# Changing the interface of a minibinder against a Pseudomonas DUF3717 protein

The starting design was a 68-residue, three-helix minibinder that laid its first two helices against a largely helical face of its target, a DUF3717 domain-containing protein from Pseudomonas. All structures and effects described here came from computed predictions, not measurements.

Target sequence: MTATVTVSIISRADLQDALVRCCDQHPASGNGHCLHPDAALMADLFGLMLHFRKDSTATADINPAIIAAFERWNKAE

Starting design: MDKEILEKYAEEIKELIKENGAKPAYIPVFARIVSVELGGDLTESDMDEIKKYYKKIKKEVAEELKNQ

Binder helix 2 occupied the middle of the site, with R32 forming a salt bridge to target D44 and I33 covering target F46, G47 and L50. Helix 1 stretched from target H51 to Q16, and helix 3 reached target H33. Each mutant was made from the best design so far, called the template, and all changes were in the binder.

## E12D, K23M and K51A

E12 in helix 1 touched target L50, loop residue K23 paired with target D24, and K51 in helix 3 hydrogen-bonded to target H33. The mutant was predicted to be about as good a binder as the template, which was retained.

In a shifted pose, D12 formed a salt bridge with target R53, M23 lay against target L19, V20 and C23, and A51 had no lasting partner. Gains and losses may have cancelled.

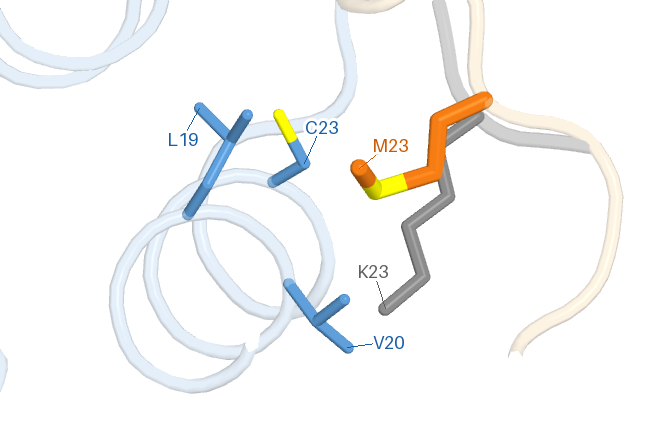
K23M beside target L19, V20 and C23, with the old binder laid onto the new pose, the old side chain gray, the new one orange and target residues blue. Dashes in these pictures mark polar contacts in a single prediction; the discussion ignores those that don't recur across predictions.

## L16D, R32K and I33M

L16 in helix 1 touched target Q16, while R32 and I33 made their central contacts. Computationally, this mutant bound unfavorably compared with the template and was set aside.

No reliable pose emerged. Putting a charge at position 16 or losing arginine's broad guanidinium group could have been costly, but neither change was tested alone.

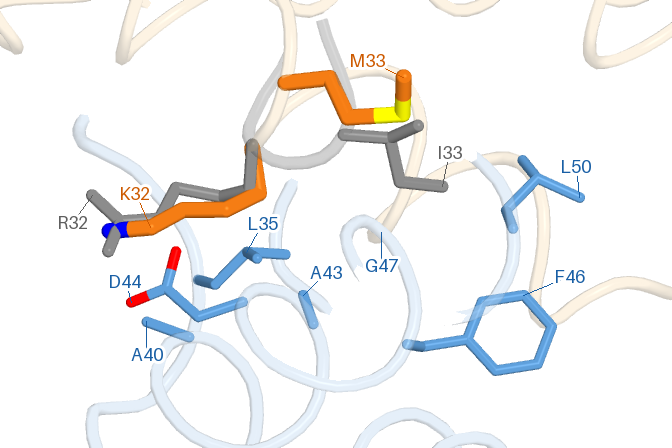
R32K and I33M with target A43, D44, F46, G47 and L50.

## E12D and V36R

E12 rested on target L50, and V36 in helix 2 on target D44 and L48. The mutant's predicted affinity seemed about the same as the template's, and the template stood.

D12 kept target L50 and paired with target R53, while R36 touched target L48. Binder I33 lost target L50, perhaps offsetting the new salt bridge.

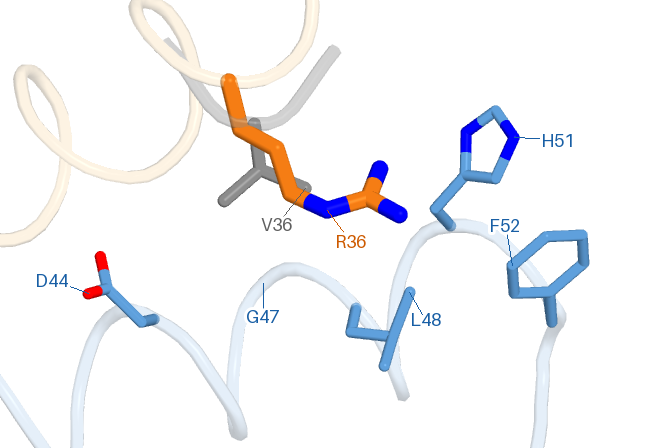
V36R with target D44, G47, L48, H51 and F52.

## E12D, A31M and D48N

E12 touched target L50, whereas A31 in helix 2 and D48 in helix 3 had no steady partners. The prediction, in short, was likely better binding, and this mutant became the template.

The pose shifted. D12 paired with target R53, binder L16 reached target F46, and binder N20 hydrogen-bonded to target Q16. E12D had already appeared in two neutral mutants, suggesting that M31 or N48 contributed, although neither made a stable contact.

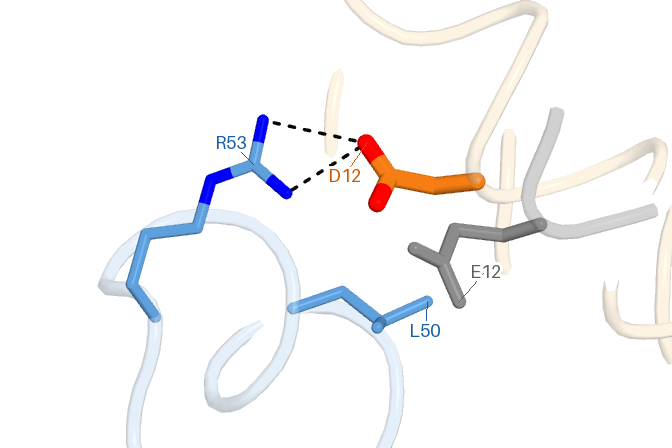
E12D with target L50 and R53.

## Y9F, P28V and V61A

Y9 in helix 1 lay against target H51 and R53, hydrogen-bonding to the histidine. P28 in helix 2 touched target A43, and V61 in helix 3 had no steady partner. The mutant was a better predicted binder than the template and replaced it.

F9 kept both packing partners without the hydrogen bond, V28 touched target L35 and A43, and binder I33 gained target H51. The hydroxyl thus seemed dispensable, and added nonpolar packing may have helped.

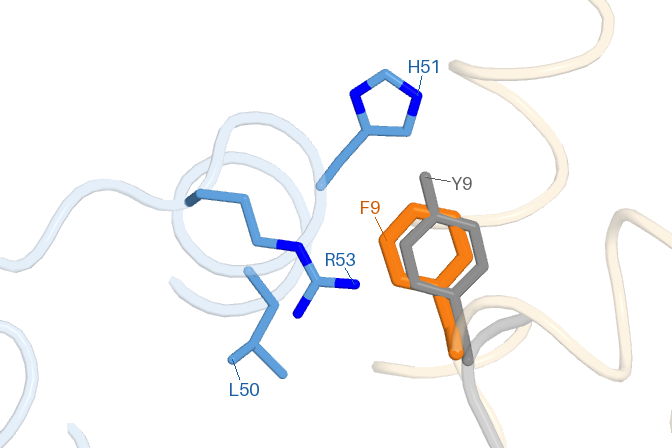
Y9F with target L50, H51 and R53.

## F9Y, K23H and S35A

F9 touched target H51 and R53. K23 lay along target V20 and C23 and paired with target D24, while S35 in helix 2 had no regular contact. As computed, the mutant bound less favorably than the template and was dropped.

In a shifted pose, Y9 kept only target H51, and H23 touched target V20 and hydrogen-bonded to target D24. Restoring the hydroxyl or shortening the lysine's reach may have hurt.

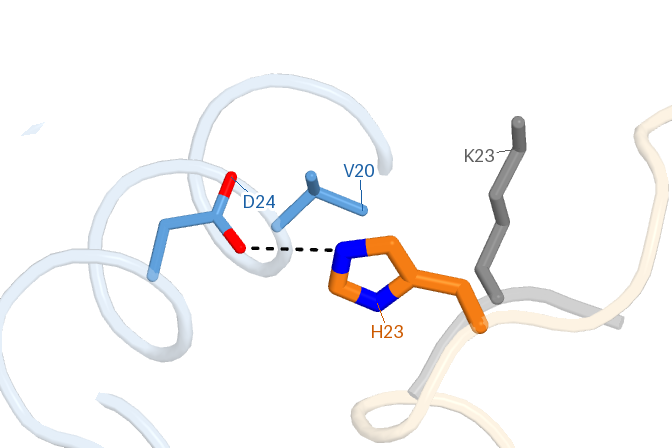
K23H with target V20 and D24, the old binder laid onto the new pose.

## I33M and V36R

In helix 2, I33 touched target G47, L50 and H51, and V36 now touched target H51 and F52. The mutant's modelled affinity appeared higher than the template's, so both changes were carried forward.

The binder shifted, placing M33 over target G47 and H51 and R36 against target D44 and L48. Binder D12 exchanged target R53 for L50 and a hydrogen bond to H51. Flexible methionine may suit the space over a glycine, and arginine an acidic neighbor. V36R had earlier appeared in a neutral mutant, so any benefit probably depended on context.

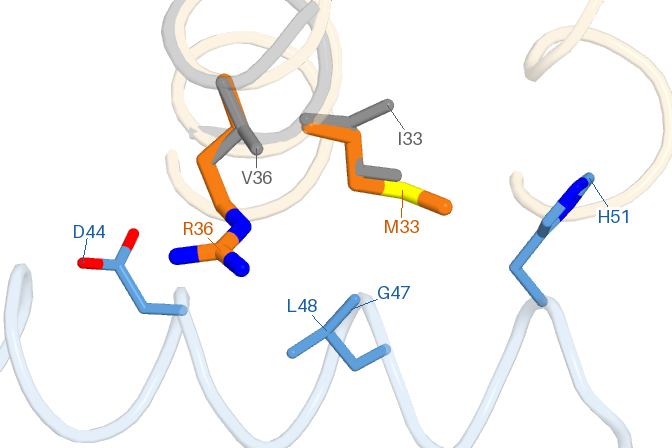
V36R and I33M with target D44, G47, L48 and H51, the old binder laid onto the new pose.

## L16M, V29W and M33L

L16 and helix 2 residue V29 both touched target F46, and M33 covered target G47 and H51. In brief, much worse binding was predicted, and the template was kept.

The mutant could not be placed with confidence. Tryptophan may have been too bulky for a central space that had held valine.

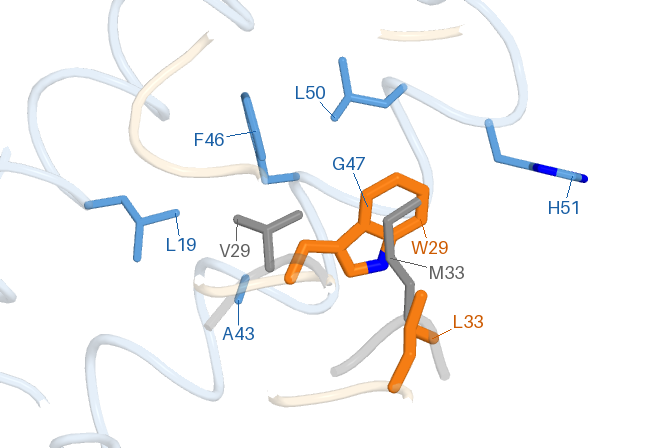
V29W and M33L with target L19, A43, F46, G47, L50 and H51.

## L16M, R32Y and N48E

L16 touched target F46, R32 engaged target A43 and D44, and N48 now hydrogen-bonded to target N31. The mutant was predicted to be a far worse binder than the template and was discarded.

Its pose was uncertain. Tyrosine cannot form a salt bridge with target D44, a plausible cause that could not be separated from the other changes.

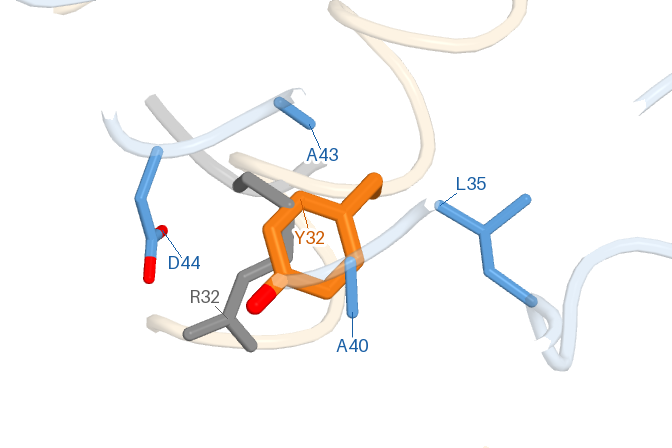
R32Y with target L35, A40, A43 and D44.

## K23I, M33L and N48T

K23 touched target V20, M33 covered target G47 and H51, and N48 bonded to target N31. Computationally, the mutant bound far less favorably than the template, which remained.

No dependable pose was available to explain this. M33L had now appeared in two large losses, hinting that leucine fitted poorly, though each time in company with other changes.

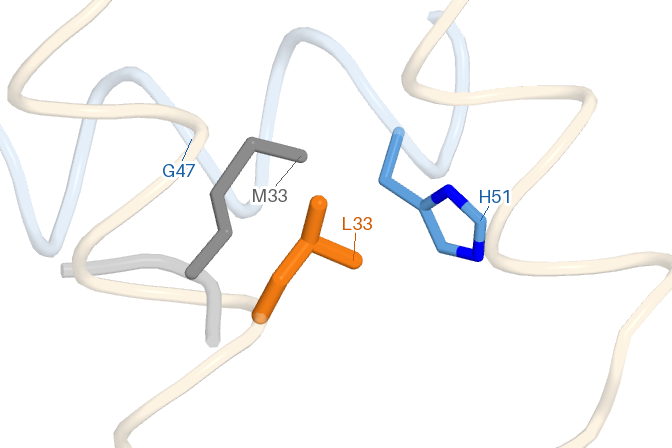
M33L with target G47 and H51, the mutant laid onto the earlier design's pose.

## K3E, E4K and Y26Q

K3 and E4, early in helix 1, had no steady target partners, while Y26 in helix 2 hydrogen-bonded to target Q16. Predicted affinity seemed far lower than the template's, and the changes were not kept.

Q26 only grazed target Q16, and binder N20 lost its bond to that residue. Binder K8 and K23 also lost their packing. The tyrosine may have braced this edge, although the charge reversals could have acted indirectly.

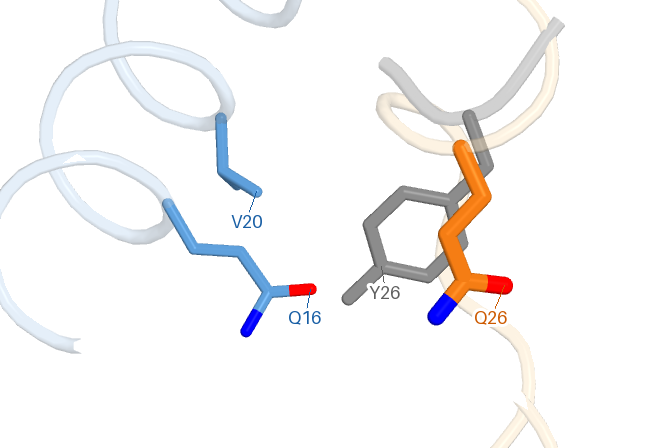
Y26Q with target Q16 and V20.

## N48D, Y54F and A61V

Of these helix 3 residues, only N48 had a steady contact, its hydrogen bond to target N31. The computed verdict was likely worse binding, leaving the template in place.

None of the new residues held the target, although binder E15 gained a salt bridge to target R53. Losing the asparagine's bond may have mattered, as may altered packing within the binder.

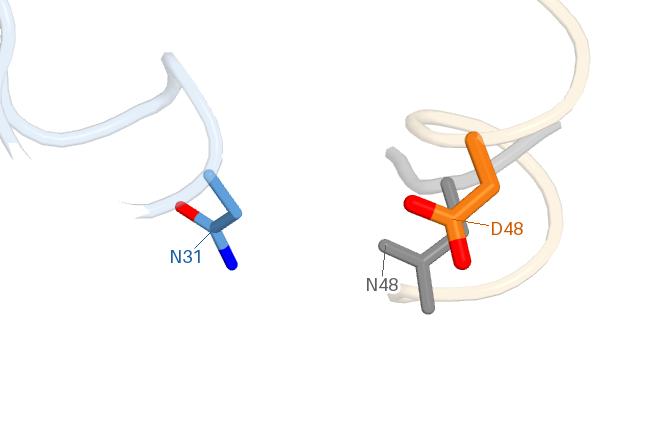
N48D with target N31.

## N20R, R32W and N48M

N20 in helix 1 bonded to target Q16, R32 to target D44, and N48 to target N31. The mutant was a far worse predicted binder than the template and was rejected.

No trustworthy pose was found. Disturbing these polar contacts together, with a bulky ring at the center, probably undermined the fit.

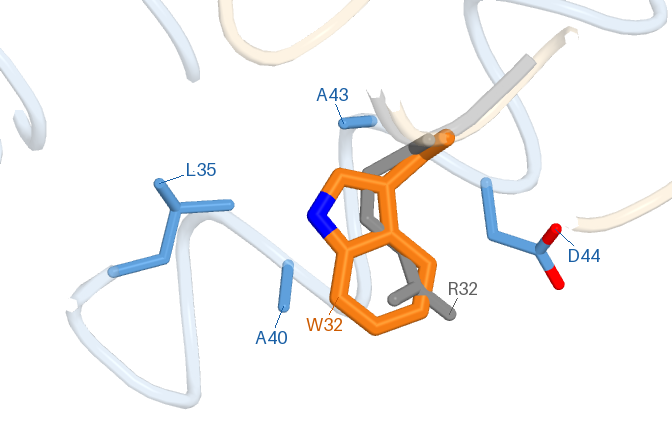
R32W with target L35, A40, A43 and D44.

## A25W and I27L

In helix 2, A25 nestled against target L19, V20 and C23, while I27 had no stable contact. As modelled, the mutant bound much less favorably than the template and was not adopted.

W25 spread across target Q16, L19, C23, L35 and F46, and L27 brushed target N31. Binder K23, V28 and R32 each lost packing, suggesting that the ring gained its contacts by displacing its neighbors.

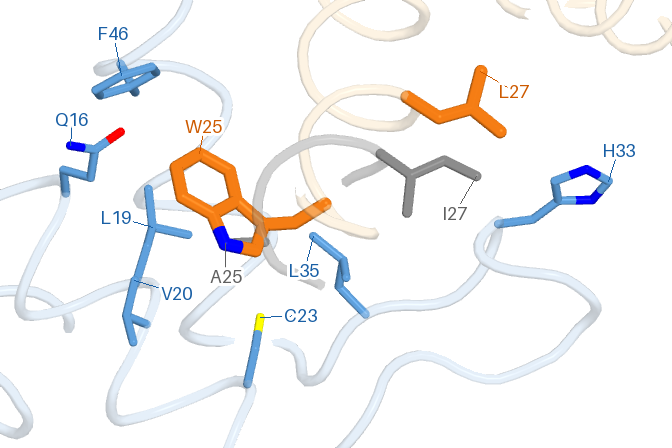
A25W and I27L with target Q16, L19, V20, C23, H33, L35 and F46.

## A25M, M31Q and N48E

A25 touched target L19, V20 and C23, M31 grazed target G32, and N48 bonded to target N31. The mutant's expected affinity appeared lower, so the template stayed.

M25 added target Q16, Q31 skimmed target N31 and G32, and E48 kept the hydrogen bond. Binder N20, K23 and V28 lost contacts, again suggesting crowding at position 25.

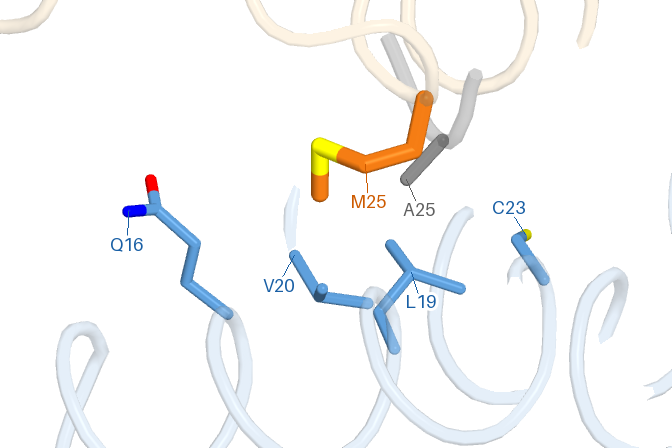
A25M with target Q16, L19, V20 and C23.

## F9M and D12P

In helix 1, F9 lay against target H51, and D12 touched target L50 and hydrogen-bonded to target H51. Put briefly, worse binding was predicted, and the template was retained.

M9 scarcely reached target H51, P12 kept only target L50, and binder K8 and M33 also lost the histidine. This loosening probably contributed, and proline may have distorted the helix.

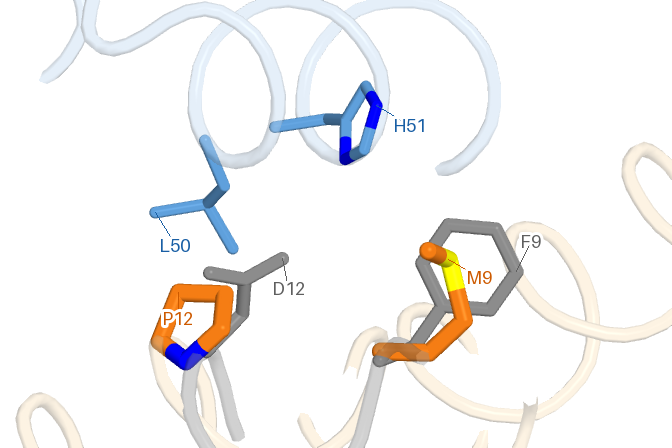
D12P and F9M with target L50 and H51.

## The resulting design and what the target favors

The best design was the template established by I33M and V36R, which also carried Y9F, E12D, P28V, A31M, D48N and V61A. It was predicted to bind far better than the starting design, with a confidently modelled interface.

Final design: MDKEILEKFAEDIKELIKENGAKPAYIVVFMRMVSRELGGDLTESDMNEIKKYYKKIKKEAAEELKNQ

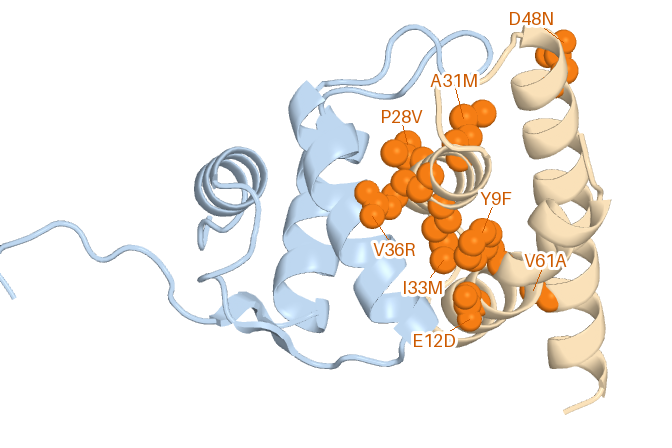
The final complex, with the target pale blue, the binder pale orange and side chains that differ from the start as orange spheres.

The predictions favored an interface centered on binder helix 2, with a small A25 against target L19, V20 and C23, and compact nonpolar V28 and V29 against target L35 and F46, respectively. Further along, they favored R32 paired with target D44, a flexible M33 over target G47 and H51, and a long R36 beside target D44 and L48.

Around this center, the favored binder held target H51 with aromatic F9 and short, polar D12, and covered target F46 with nonpolar L16. Uncharged hydrogen-bonding residues secured the edges: binder N20 and Y26 at target Q16, and binder N48 at target N31.

The predictions disfavored mutants that enlarged binder positions 25 or 29, replaced R32, L16 or Y26, or placed leucine at 33 or proline at 12. Because changes always came in groups, these preferences were inferences about combinations, and no single change was shown to be responsible.